Biochemist: What surface does this minibinder cover on its target, fibronectin binding protein A from Bacillota?

Structural biologist: Mostly loops, plus a short piece of strand, with hydrophobic side chains lying among charged ones. The structures and binding effects we discuss are all computed from modelled interfaces, with nothing measured.

Biochemist: The target reads: MILVGKNNKQNDYLTNKLARNQELWFHVKDLPGSHVVIQSTEPDETSIQEAAMIAAYYSKARLSGSVPVDATLVKNVKKPNGSKPGYVIYDNQTTYFTTPDEDTVLKLREA

The starting binder reads: NEEEEEEAEEILRELVRRAWAVGRRFRRLRRRARRAGFSEEFFDRLNLIKGNYYEDVEEAFDRRDAELFERVTAEFLRRLAEAVRDEQ

How do they meet?

Structural biologist: Through two binder helices. The first sets Val16 and Trp20 against target Leu31 and Ala61, and pairs Arg27 with target Asp30. The second runs past target Pro32 and Tyr87, forming salt bridges to the target's Lys60 and Lys84.

Biochemist: Does E9D/K50R impair binding?

Structural biologist: No, predicted binding improves, making this the baseline. On helix 1, the shorter Asp9 still touches target Leu63. On helix 2, Lys50 lies against target Tyr87, whereas Arg50 forms a salt bridge with target Asp30. Binder Glu58 also pairs with target Lys60, though some hydrophobic contacts lapse. The new charge pairs may explain the gain, but neither mutation is isolated.

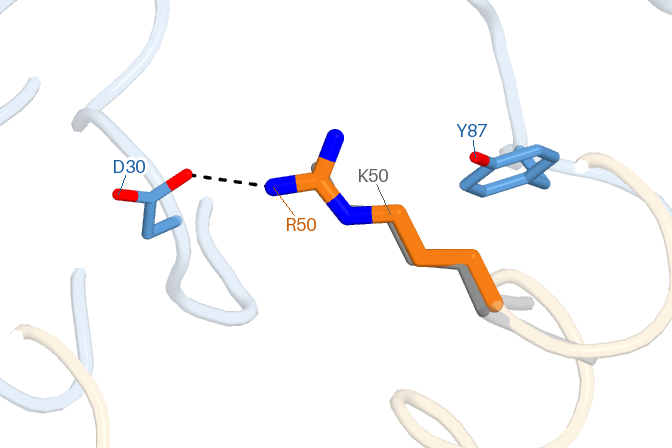
K50R beside target Asp30 and Tyr87, with the old side chain gray, the new one orange and target residues blue. Throughout, dashed lines are the polar contacts of just the one model drawn; a bond that most other predictions lack is treated as absent in the text.

Biochemist: Weaker or stronger with R13V/E55Q?

Structural biologist: Neither, by prediction, so the baseline stays. Val13 touches target Leu63 as arginine does. Gln55 remains against target Lys84 without glutamate's salt bridge, suggesting that this pairing is dispensable.

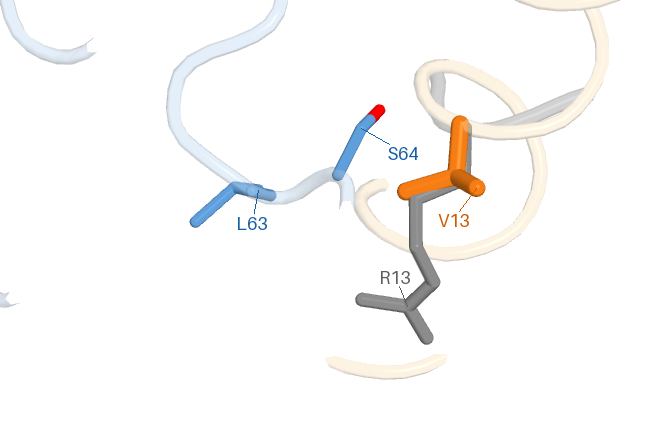
R13V with target Leu63 and Ser64.

Biochemist: Should I expect L12E/E58Y to leave binding intact, or change it?

Structural biologist: Expect a large change for the worse. Tyr58 contacts target Pro32 and Lys60 but cannot keep the salt bridge. Position 12 only grazes target Lys60 and Leu63 either way. A bulky ring or the new charge at 12 could be responsible; the contacts don't settle it.

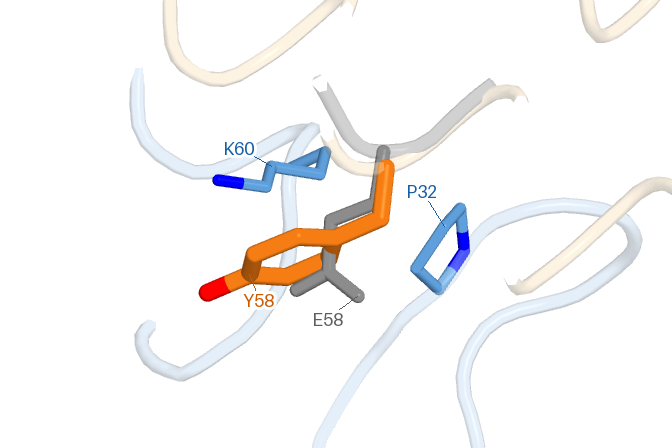
E58Y with target Pro32 and Lys60.

Biochemist: Does N47D/E58Q impair binding?

Structural biologist: No, it is predicted to stay intact. Asp47 keeps asparagine's contacts with target Pro80 and Ile89. Gln58 gives up the salt bridge while touching target Lys60 and Pro32, so losing that bridge alone probably doesn't explain the previous variant.

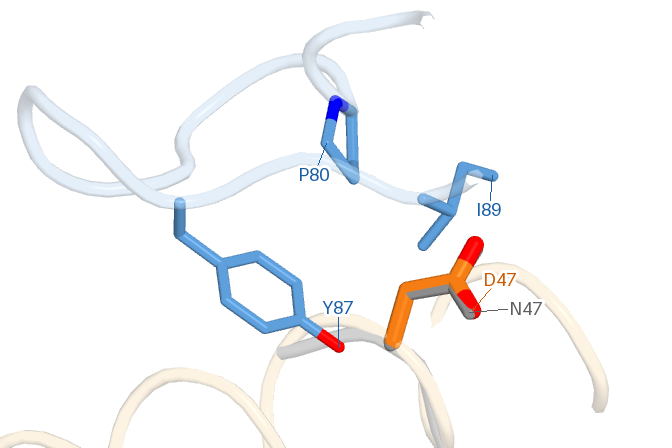
N47D with target Pro80, Tyr87 and Ile89.

Biochemist: Is R50M/D62E weaker or stronger?

Structural biologist: Weaker, in the models. Neutral Met50 rests against target Tyr87 instead of pairing with target Asp30. Glu62 keeps aspartate's charge but loses its bridge to target Lys60, perhaps because it is too long. Either loss could matter.

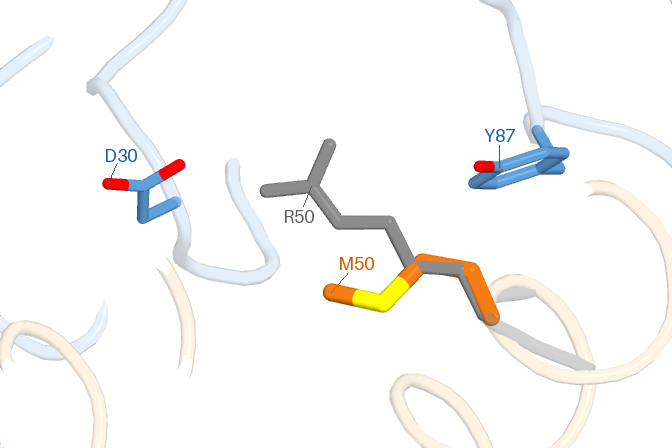
R50M with target Asp30 and Tyr87.

Biochemist: Should I expect D9E/F61M to change binding?

Structural biologist: Expect it to stay intact. Restored Glu9 still meets target Leu63. Binder Phe61 spans target Leu31, Pro32 and Lys60, while Met61 keeps only the lysine, and binder Glu58 loses its bridge. Binder Val57 now reaches target Pro32, which may compensate.

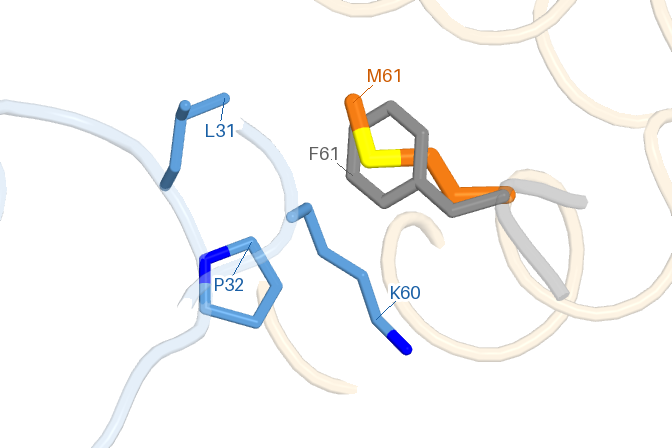
F61M with target Leu31, Pro32 and Lys60.

Biochemist: Does Y54F/E55P impair binding?

Structural biologist: No, the prediction is about level. Phe54 keeps tyrosine's contacts with target Asp30 and Tyr87, so the hydroxyl seems unnecessary. Pro55 has little contact with target Lys84 and no salt bridge. Proline often disrupts helices, yet no net cost shows here.

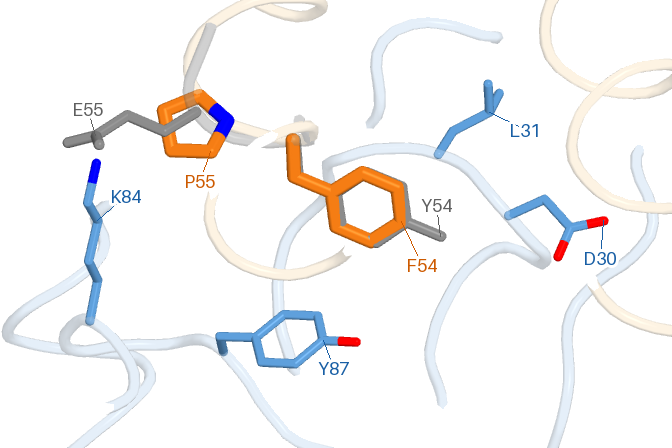
Y54F/E55P with target Asp30, Leu31, Lys84 and Tyr87.

Biochemist: Weaker or stronger with V16M/R27D?

Structural biologist: Predicted to be far weaker, with no reliable placement on the target. In the baseline, Val16 nestles against target Leu31, Lys60 and Ala61, where methionine may be too long. Asp27 would put a negative charge where arginine pairs with target Asp30. Both explanations are inferences.

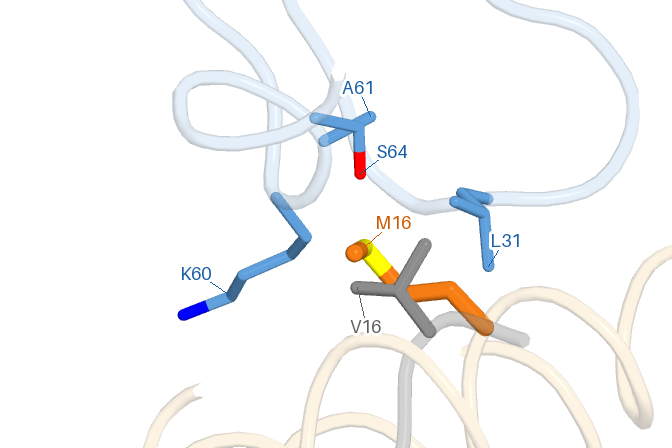
V16M with target Leu31, Lys60, Ala61 and Ser64.

Biochemist: Would A19K/L48F leave binding intact, or change it?

Structural biologist: Leave it intact, by prediction. On helix 1, Ala19 hardly reaches the target, whereas Lys19 hydrogen-bonds to the backbone of target Asp30 and lies against target Leu31. On helix 2, Phe48 loses leucine's contacts with target Gly82 and Ser83. These effects may cancel, or both be small.

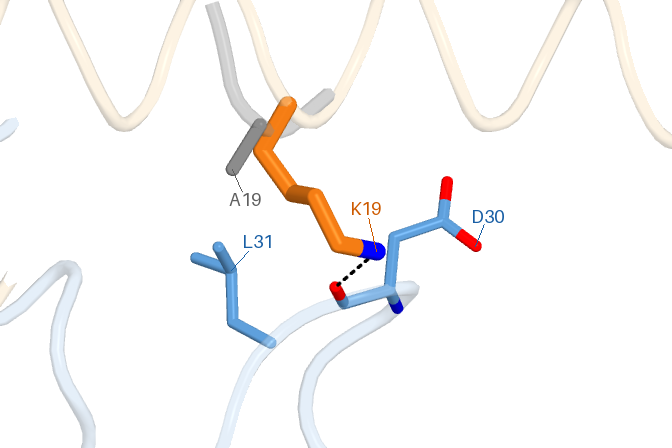
A19K with target Asp30 and Leu31.

Biochemist: Does D9E/G51N impair binding?

Structural biologist: Yes, predicted binding falls. Glu9 keeps the contact with target Leu63, and Asn51 presses against target Tyr87, which glycine only brushes. Since Glu9 appears in an earlier neutral variant, I suspect Asn51, perhaps through crowding.

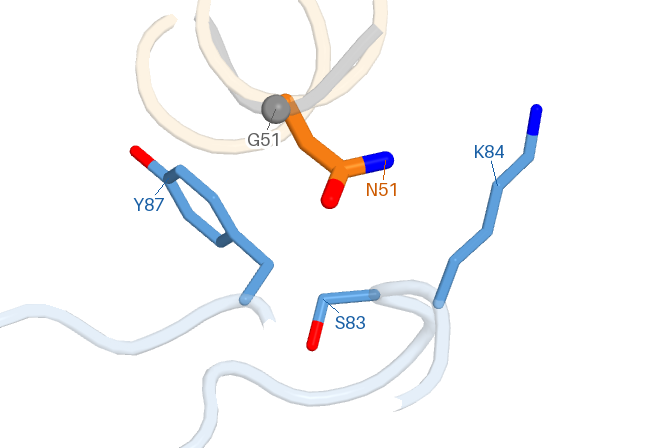
G51N with target Ser83, Lys84 and Tyr87.

Biochemist: And V16D/R27E, weaker or stronger?

Structural biologist: Much weaker in the prediction, and the binder finds no convincing position. Asp16 would bring a charge into valine's hydrophobic site by target Leu31 and Ala61, while Glu27 could repel target Asp30. With both positions changing again, their effects remain entangled.

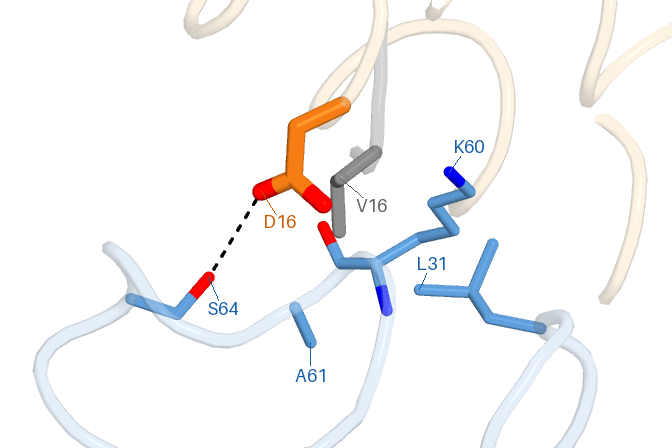
V16D with target Leu31, Lys60, Ala61 and Ser64.

Biochemist: Should I expect D9Y/L48I to change binding?

Structural biologist: Yes, expect a change for the worse. Tyr9 meets target Leu63, as aspartate does. Branched Ile48 leaves target Gly82 and Ser83 and just skims target Asn81. Phe48 loses those contacts too without a net penalty, so the contacts give no clear explanation.

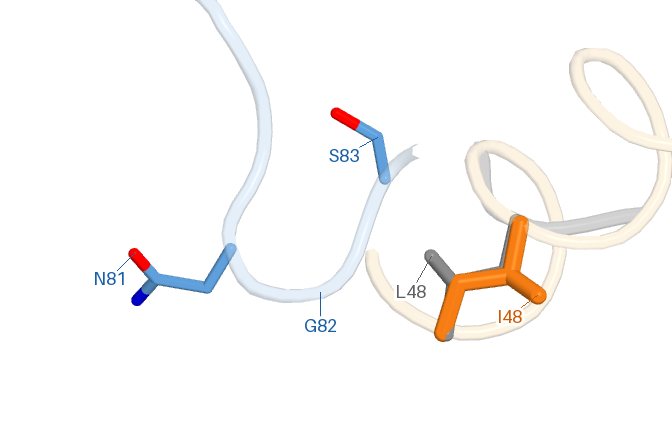
L48I with target Asn81, Gly82 and Ser83.

Biochemist: Does W20F/G51I impair binding?

Structural biologist: Yes, according to the models. Trp20 hydrogen-bonds to the backbone of target Lys29 and covers target Leu31, Ala61, Val67 and Pro68. Phenylalanine, smaller and lacking the ring NH, keeps only Leu31 and Pro68. Ile51 meets target Pro80 and Tyr87, while binder Asn47 and Tyr54 lose those respective partners, suggesting crowding. Either mutation could contribute.

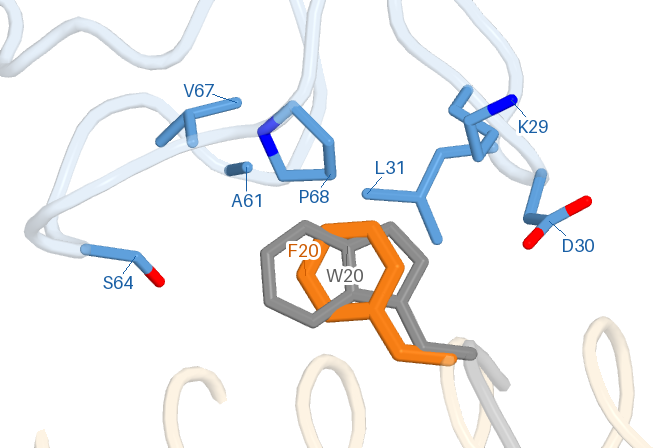
W20F with target Lys29, Leu31, Ala61, Val67 and Pro68.

Biochemist: Weaker or stronger with D9W/E55G?

Structural biologist: Weaker, as modelled. Trp9 keeps contact with target Leu63, but binder Arg13 loses it and binder Trp20 loses target Val67. Gly55 abandons target Lys84 and could loosen the helix. Both variants with an aromatic at 9 fare worse, hinting that bulk is unwelcome there.

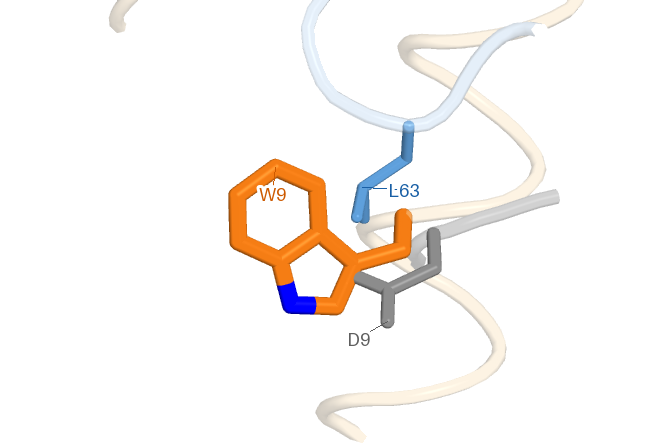
D9W with target Leu63.

Biochemist: Should I expect N52A/E55W to leave binding intact?

Structural biologist: Yes, little change is predicted. Ala52 drops asparagine's faint contact with target Lys84. Trp55 trades the salt bridge for broader contact with target Asn8, Lys84 and Pro85, without any net benefit.

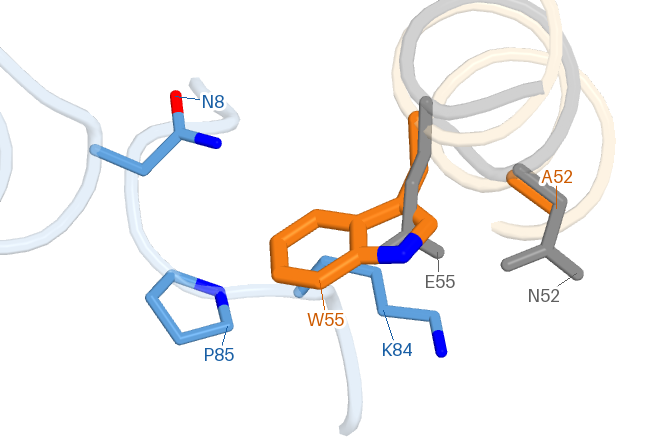
N52A/E55W with target Asn8, Lys84 and Pro85.

Biochemist: Does A19Q/E55Q impair binding?

Structural biologist: No, modelled binding holds steady. Gln19 reaches beyond alanine to target Leu31 and the backbone of target Asp30, much as lysine does. Gln55 replaces the salt bridge to target Lys84 with a hydrogen bond. Both positions appear permissive.

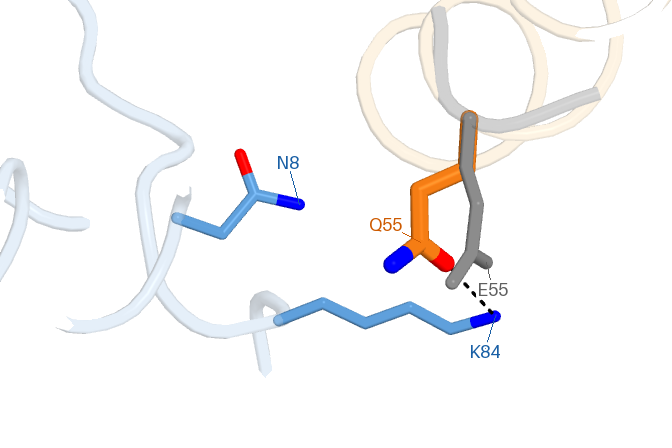
E55Q with target Asn8 and Lys84.

Biochemist: Weaker or stronger with Y54M/F61L?

Structural biologist: Stronger, by prediction, and this becomes the baseline. Met54 keeps target Tyr87 but exchanges target Asp30 for Leu31, a natural partner for a flexible hydrophobic chain. Leu61 retains only target Lys60 among phenylalanine's partners, while binder Val57 gains target Pro32. Replacing the two rings may let the helix settle more comfortably.

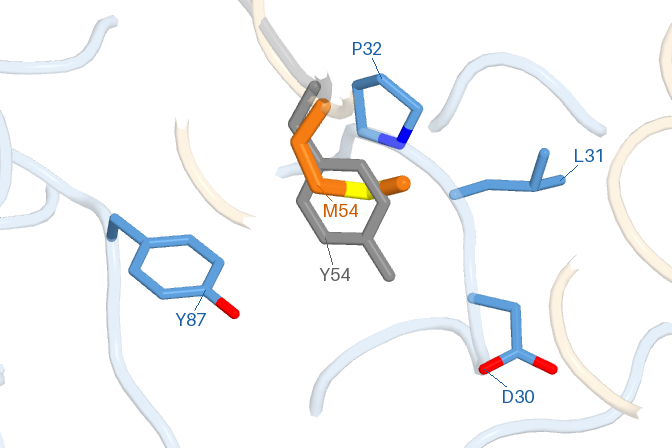
Y54M with target Asp30, Leu31, Pro32 and Tyr87.

Biochemist: Should I expect V16K/D62S to change binding?

Structural biologist: Expect it to be far worse, with no trustworthy bound arrangement. Lys16 would force a long, charged chain into valine's place against target Leu31 and Ala61. Ser62 cannot keep aspartate's salt bridge to target Lys60. Every variant altering Val16 fares this badly, though each carries a second mutation.

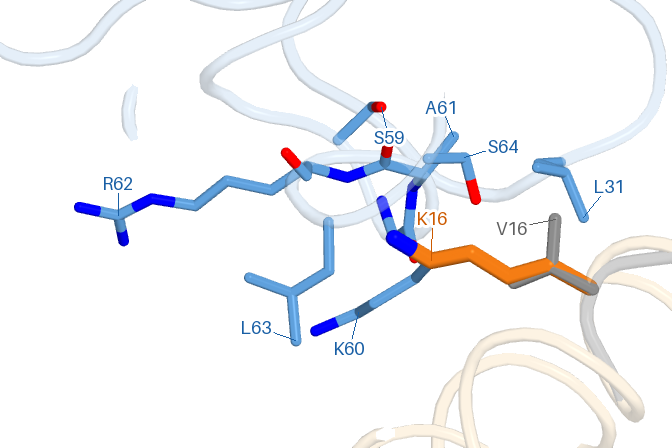
V16K laid onto the earlier design's pose, with target Leu31 and the stretch from Ser59 to Ser64.

Biochemist: Does F26Y/L61F impair binding?

Structural biologist: No, predicted binding is about the same, so the baseline stands. Position 26, on helix 1, has no lasting target contact with either ring. Restored Phe61 regains target Leu31 and Pro32 without a net gain. That suggests Met54 matters more than Leu61 in the earlier improvement.

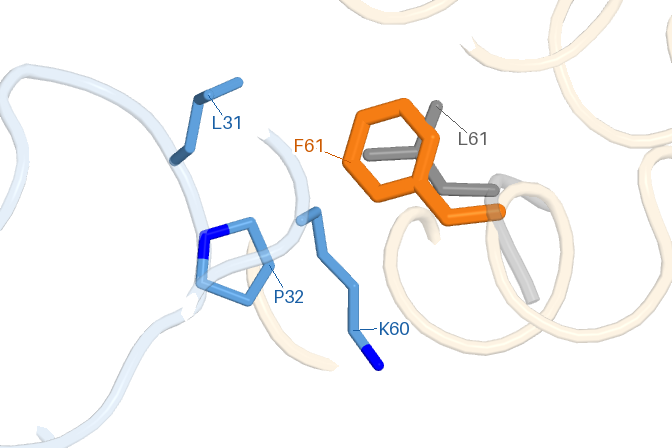
L61F with target Leu31, Pro32 and Lys60.

Biochemist: Which design comes out best overall?

Structural biologist: The one carrying E9D/K50R/Y54M/F61L. It is predicted to bind far better than the starting binder, with a confidently modelled interface.

Its sequence is: NEEEEEEADEILRELVRRAWAVGRRFRRLRRRARRAGFSEEFFDRLNLIRGNYMEDVEEALDRRDAELFERVTAEFLRRLAEAVRDEQ

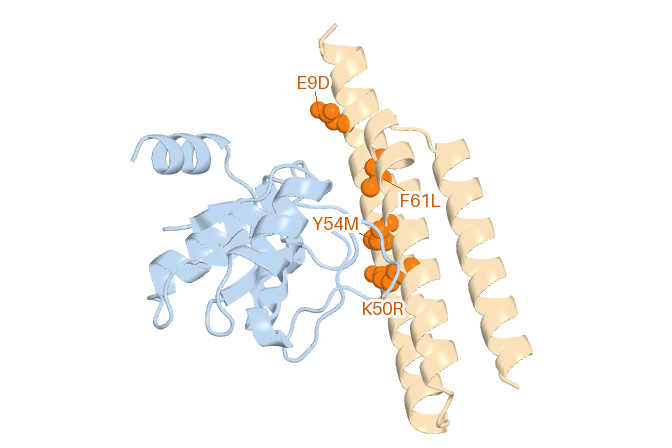
The final complex, with the target pale blue, the binder pale orange and side chains differing from the start as orange spheres.

Biochemist: So what does this target want from a binder?

Structural biologist: The predictions favor hydrophobic coverage around target Leu31, flanked by complementary charges, although paired mutations make individual assignments tentative. On helix 1, that means compact Val16, Trp20 with its backbone hydrogen bond, and Arg27 facing target Asp30. On helix 2, they favor Arg50 for that same aspartate, flexible Met54 between target Leu31 and Tyr87, and short, acidic Asp62 for target Lys60. Binder position 61 accepts several hydrophobic side chains, and 19 and 55 allow variety, though extra contacts there bring no evident reward.

The predictions argue against long or charged residues at binder position 16, acids at 27, aromatics at 9 and enlarging Gly51. They also warrant caution with Gly55, Ile48, and Glu12 together with Tyr58.